The target is a ferritin/DPS domain-containing protein from Bacteroidales.

Target sequence: MARCKYDTPTEFDSVSLLNQNVASERCAILRYQEIANFTNGKDYTTCDIAKHILAEEEDHEQDLQDYLNDIAKMKESFLKK

Starting minibinder: SPAERRRLRALLNRALRVLNDPDFDPRRARRLRADFYRVARRTRDPEVRRMAENMYYDLFAGLVNAA

A model of the two together, with the target as the first chain:
């Protein structure tokens, strides 16, 4: 779970699946933010690991959002000239 | 309680190390999952319960992905 991978097996209804993946990633970001806050000032080693995982999740969420934006632009271009 | 929060932080340290390890250890994950389950059932602190439940499910997802 902490290593949320962008790994969709199909493109069928791919926008819906990608949006679900973005929501899941944002939920994970909130969870690891909470862990970092809970450990900050008490256990800096655990806090550092939580921040590392958090950064990886944020990068992954950005990649998913970029892919969604690319799909939206492709659809817009196809429907309009 | 302070002791409960200290216990939770120790469990979180171990769980995050398992989850962040490229060589995922399913035996350790299962043991930790059981520990978080017990914390979630016994605690009166909503913050502790939420964090224990979150980790219980994260470790489950790790076990599924490792299978």
């Amino acid at each position: 779970m902490a290593r949320c991978k962008y790994d969709t097996p199909t493109e069928f209804d791919s926008v819906s699946l990608l949006n679900q993946n973005v929501a899941s990633e944002r939920c994970a970001i909130l969870r690891y933010q909470e862990i970092a806050n809970f450990t900050n000032g008490k256990d800096y080693t655990t806090c550092d690991i939580a921040k590392h995982i958090l950064a990886e999740e944020e990068d992954h969420e950005q990649d998913l959002q970029d892919y969604l934006n690319d799909i939206a632009k492709m659809k817009e271009s196809f429907l309009k000239k | 309680s302070p002791a409960e929060r200290r216990r939770l932080r120790a469990l979180l340290n171990r769980a995050l190390r398992v989850l962040n390890d490229p060589d995922f250890d399913p035996r350790r994950a299962r043991r930790l999952r059981a520990d978080f389950y017990r914390v979630a059932r016994r605690t009166r602190d909503p913050e502790v319960r939420r964090m224990a439940e979150n980790m219980y499910y994260d470790l489950f997802a790790g076990l599924v992905n490792a299978a």

All structures and binding outcomes here were computed, and none was checked by experiment.

R50L replaced Arg50, in the binder's third helix, which formed a salt bridge with target Glu34. The variant was predicted to bind far worse than the starting design. It could not be placed reliably on the target, probably because leucine offers neither charge nor hydrogen bonds to a carboxylate.

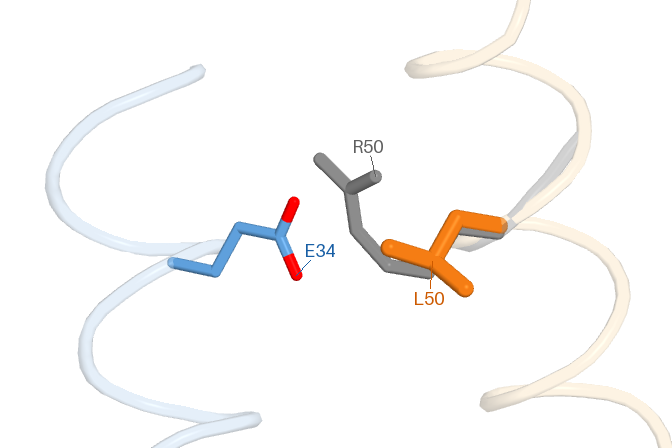
R50L overlaid on the parent pose beside target Glu34, with the old side chain gray, the new one orange and the target residue blue. Here and below, any dashes link polar atoms that lie close in one sampled model; a bond that most other predictions lack is treated as absent in the text.

R9D reversed the charge of Arg9, in the binder's first helix, which lay against target Phe38, Thr39 and Lys42. The predicted effect was strongly negative, and no dependable pose emerged. Aspartate may have been repelled by nearby target Asp43.

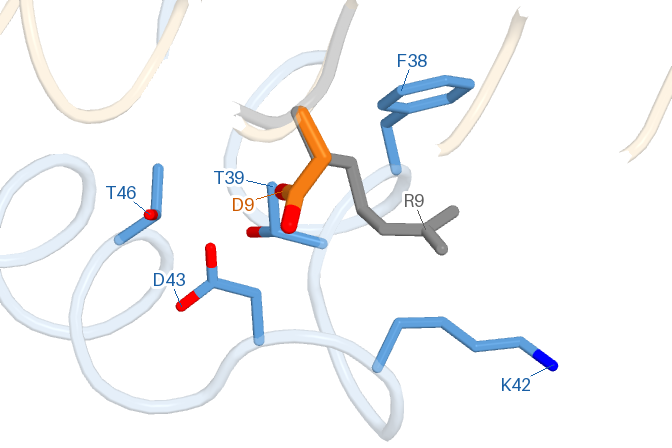
R9D overlaid on the parent pose, with target Phe38, Thr39, Lys42 and Asp43.

L12F enlarged the binder's Leu12, a first-helix residue resting on target Ile35 and Phe38. This was predicted to impair binding. The new contacts were uncertain, but a rigid ring may not have fitted the space that leucine occupied.

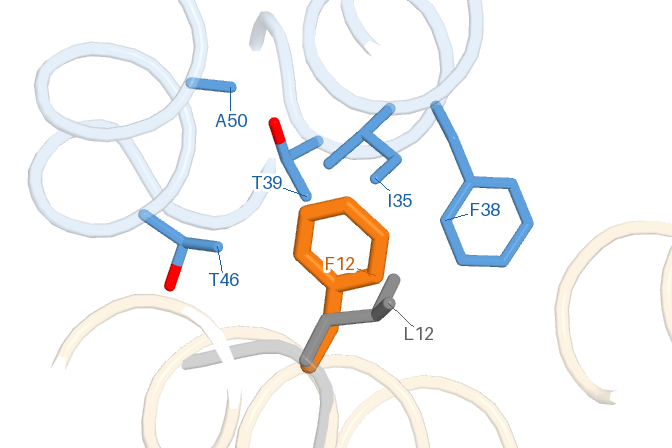
L12F superimposed on the parent pose near target Ile35, Phe38 and Thr39.

M51K put a charge at the binder's Met51, which reached from the third helix to target Glu34, Ile35 and Phe38. The variant was predicted to bind much more weakly and had no well-defined pose. Burying a charged amine against two hydrophobic residues probably cost more than any attraction to Glu34 could repay.

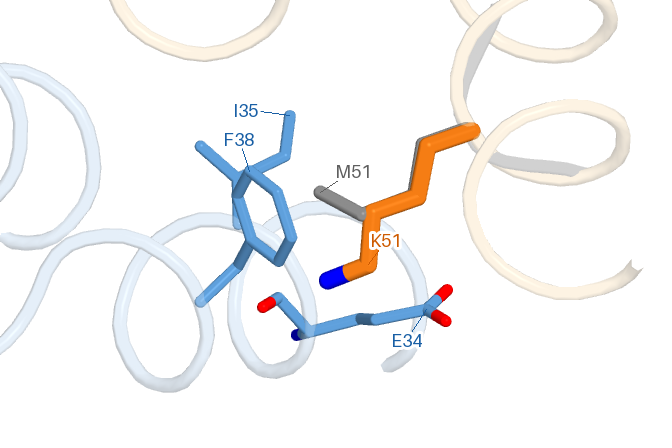
M51K overlaid on the parent pose, with target Glu34, Ile35 and Phe38.

M51S presented the same three target residues with a small, uncharged side chain. It was predicted to be very harmful, again leaving the binder's placement unclear. Serine was probably too short and polar to cover the patch as methionine had.

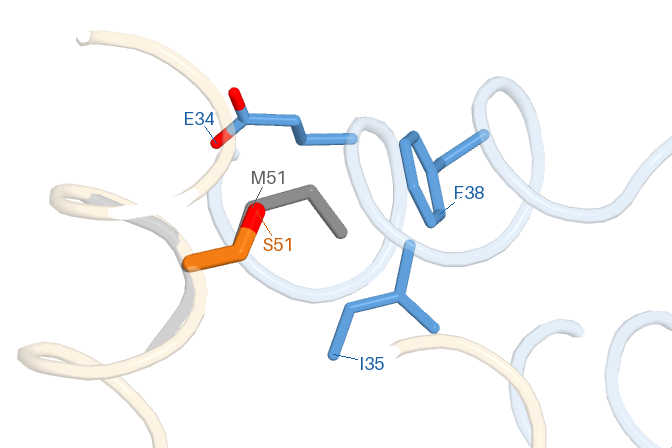
M51S superimposed on the parent pose beside target Glu34, Ile35 and Phe38.

L19Q changed the binder's Leu19, a first-helix residue that only grazed target Tyr32. The replacement was predicted to impair binding severely, and no trustworthy complex resulted. So light a contact does not explain the loss, although the leucine may also have supported the binder's own fold.

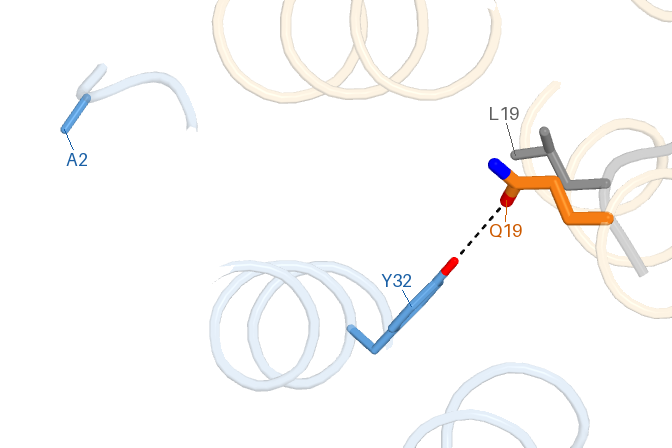
L19Q with target Ala2 and Tyr32.

L16M changed the binder's Leu16, which sat in the first helix against target Tyr32, Ile35, Ile49, Ala50 and Ile53. The variant was predicted to bind worse, and its pose was uncertain. Flexible methionine probably filled this hydrophobic site less snugly than branched leucine.

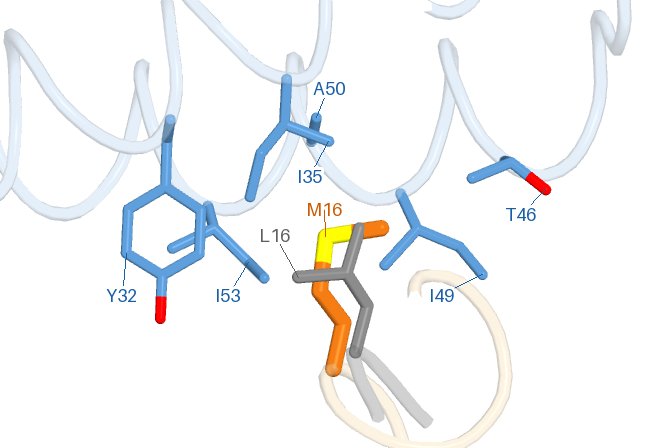
L16M with target Tyr32, Ile35, Ile49, Ala50 and Ile53.

R17P replaced the binder's Arg17, which leaned on target Ile49 from the first helix. Binding was predicted to be far worse, with the pose unresolved. Proline lacks the backbone hydrogen that a helix uses for bonding, so it probably distorted a helix that supplied much of the interface.

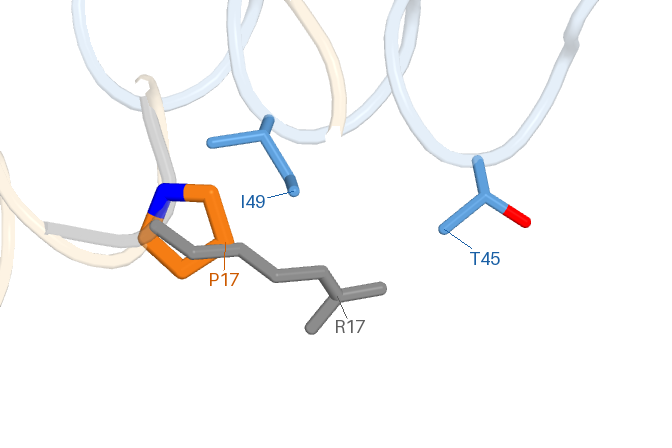
R17P overlaid on the parent pose near target Thr45 and Ile49.

F60K exchanged the binder's Phe60, a third-helix residue with no consistent target contact, for lysine. This was predicted to improve binding, and the variant became the parent sequence. Lys60 made no lasting contact either, so the interface does not explain the gain. Lysine may simply have suited a solvent-facing site better than an aromatic ring.

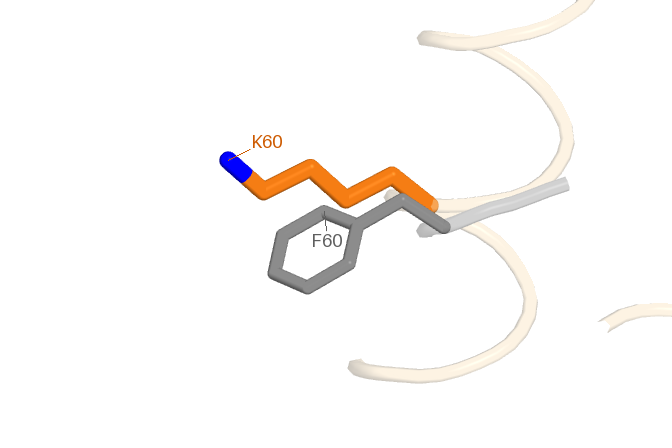
F60K, with no target residue close enough to be drawn.

N13Q lengthened the binder's Asn13, which touched and hydrogen-bonded to target Thr46 from the first helix. Against the new parent sequence, the predicted effect was strongly negative. Gln13 kept both the contact and the bond, leaving the loss unexplained, though a longer side chain may have needed a strained conformation to reach the same partner.

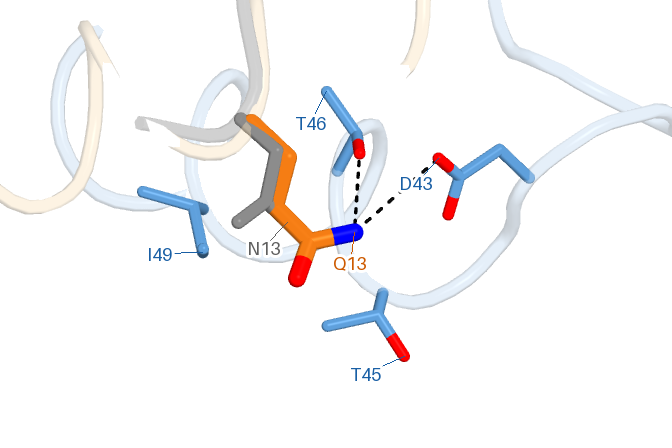
N13Q with target Asp43, Thr45, Thr46 and Ile49.

L8V shortened the binder's Leu8, a first-helix neighbor of target Phe38. It was predicted to be harmless but offered no clear gain and was not kept. Val8 still reached Phe38, which probably explains the tolerance. Elsewhere, binder Asn54 gained a hydrogen bond to target Glu34, binder Met55 met target Ile35, and binder Asp58 settled against target Arg31. Binder Glu47 also no longer lay close to the like-charged target Glu34.

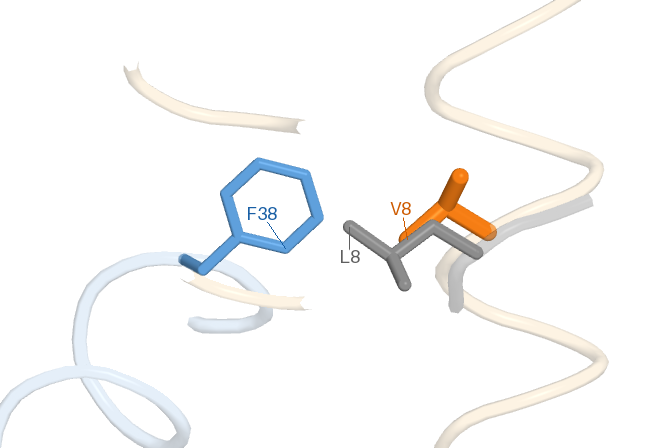
L8V beside target Phe38.

N54Q extended the binder's Asn54, which rested against target Arg31 from the third helix. The variant was predicted to bind more weakly. Gln54 still touched Arg31, so the contacts gave no clear reason, but the extra length may have positioned the amide less well.

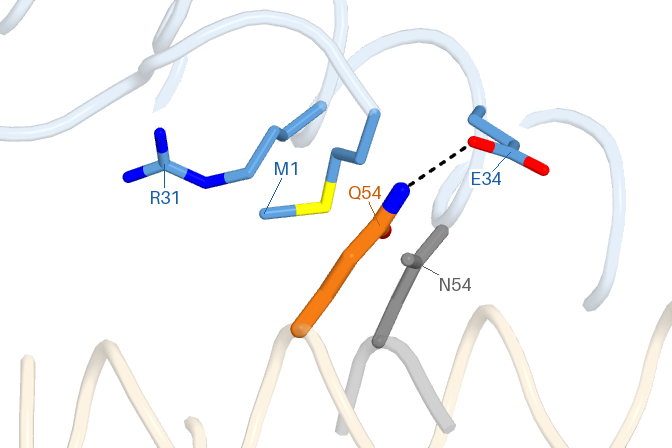
N54Q with target Met1, Arg31 and Glu34.

R9L placed a hydrophobic side chain where the binder's Arg9 met target Phe38, Thr39 and Lys42. It was predicted to be very harmful, and the binder had no reliable placement. Leucine might suit Phe38, but it was probably a poor match for the polar target loop containing Lys42 and Asp43.

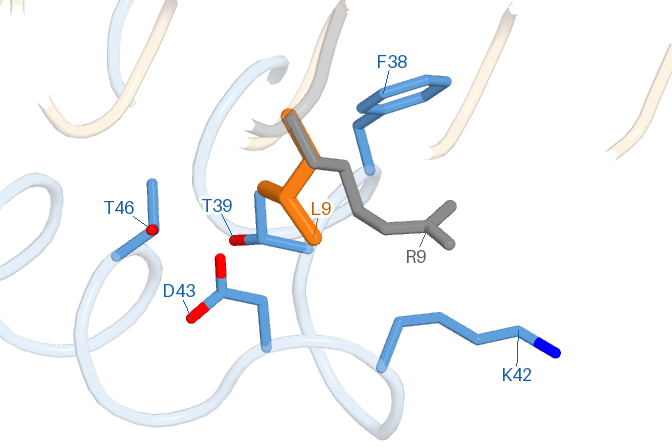
R9L overlaid on the parent pose, with target Phe38, Thr39, Lys42 and Asp43.

D58A trimmed the binder's Asp58, in the third helix, which formed a salt bridge with target Arg31 and a hydrogen bond with target Tyr32. The variant was predicted to bind much more tightly and became the parent sequence, retaining F60K.

Ala58 only brushed those two residues, but contacts shifted elsewhere. Binder Asn54 gained a hydrogen bond to target Glu34 and contact with target Ile35, while binder Asn20 reached target Ile49. Binder Leu12 and Leu16 lost touch with Ile35, and binder Glu47 was no longer near the like charge of Glu34. Alanine favors helices and avoids the cost of stripping water from a carboxylate, and its small size may have let the binder settle better. A salt bridge in a model is therefore not necessarily a net benefit.

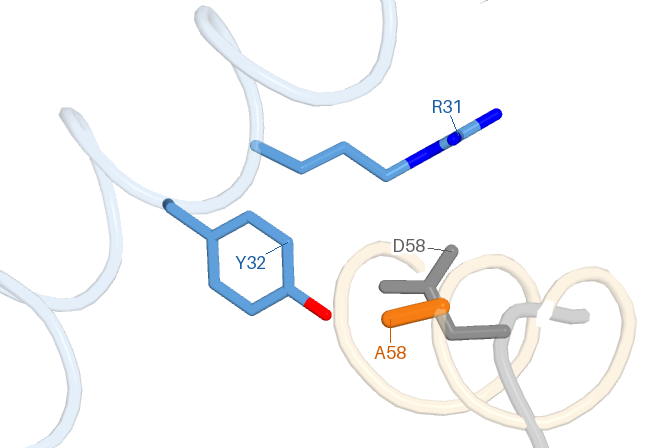
D58A with target Arg31 and Tyr32.

M51R introduced arginine where the binder's Met51 covered target Glu34, Ile35 and Phe38. Relative to the updated parent sequence, it was predicted to impair binding greatly. No convincing pose was found, and as with lysine, a charged end group probably did not suit this largely hydrophobic patch.

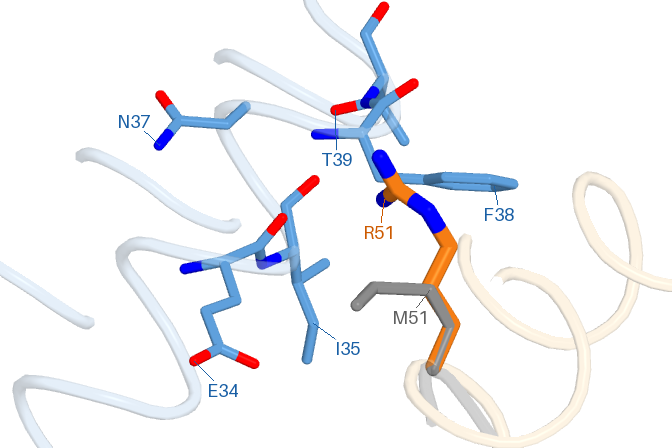
M51R superimposed on the parent pose near target Glu34, Ile35 and Phe38.

A58Q put a longer, polar side chain at the binder's Ala58, which lightly touched target Arg31 and Tyr32. The predicted effect was strongly negative, and the pose became uncertain. Since both aspartate and neutral glutamine fared worse than alanine, size or polarity seemed a likelier problem here than charge alone.

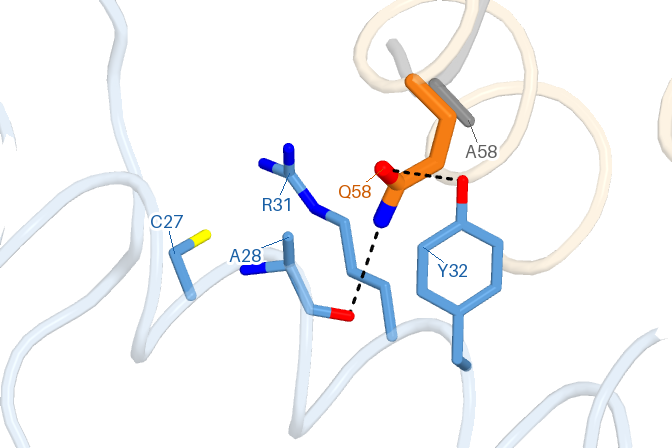
A58Q with target Cys27, Ala28, Arg31 and Tyr32.

R9S shortened the binder's Arg9, still in contact with target Phe38, Thr39 and Lys42. Predicted binding was essentially unchanged, so the parent sequence stayed. Ser9 instead touched target Asp43 and hydrogen-bonded to it. That bond may have offset the lost contacts, an option unavailable to leucine or a charged aspartate, although those two were tested before D58A. Binder Arg5 also came near target Lys42, a potentially repulsive pairing.

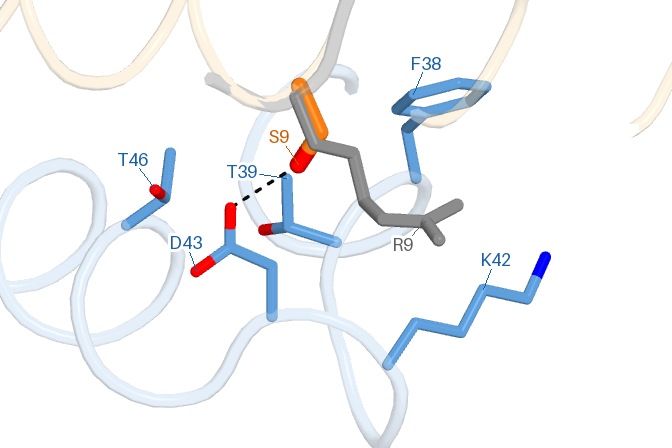
R9S with target Phe38, Thr39, Lys42 and Asp43.

The best design was D58A+F60K, which had a confidently modelled interface and was predicted to bind far better than the starting minibinder.

Final sequence: SPAERRRLRALLNRALRVLNDPDFDPRRARRLRADFYRVARRTRDPEVRRMAENMYYALKAGLVNAA

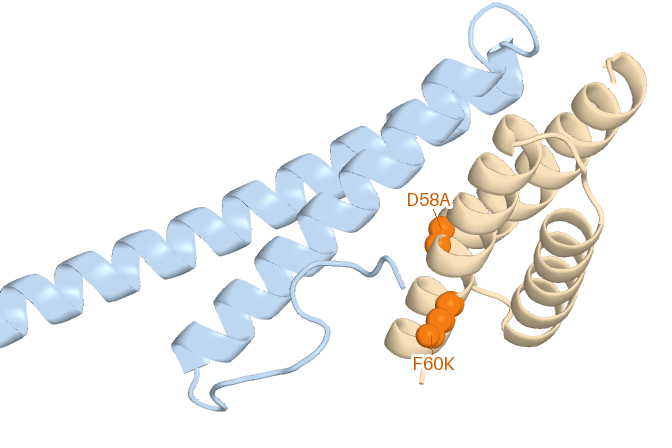
The final complex, with the target pale blue, the binder pale orange and the side chains of D58A+F60K as orange spheres.

The predictions favored a binder whose first and third helices covered the target's hydrophobic surface. Binder Arg5, Leu8, Arg9, Leu12, Glu47 and Met51 gathered around target Phe38, while binder Leu16, Arg17 and Asn20 met target Ile49. Fit appeared to matter as well as hydrophobicity: the binder did best with methionine at 51 and leucine at 12, 16 and 19, whereas position 8 also accepted valine.

Among polar residues, the predictions favored binder Arg50 for target Glu34, the short amide of Asn13 for target Thr46, and that of Asn54 for target Arg31 and Glu34. Binder position 9 accepted arginine or serine, both hydrogen-bond donors. Position 58 favored a small alanine, and position 60, away from the interface, favored lysine over phenylalanine. The predictions argued against charged or small polar residues at 51, larger polar residues at 58, aspartate or leucine at 9, longer amides at 13 and 54, a ring at 12, methionine at 16, and proline within the first helix.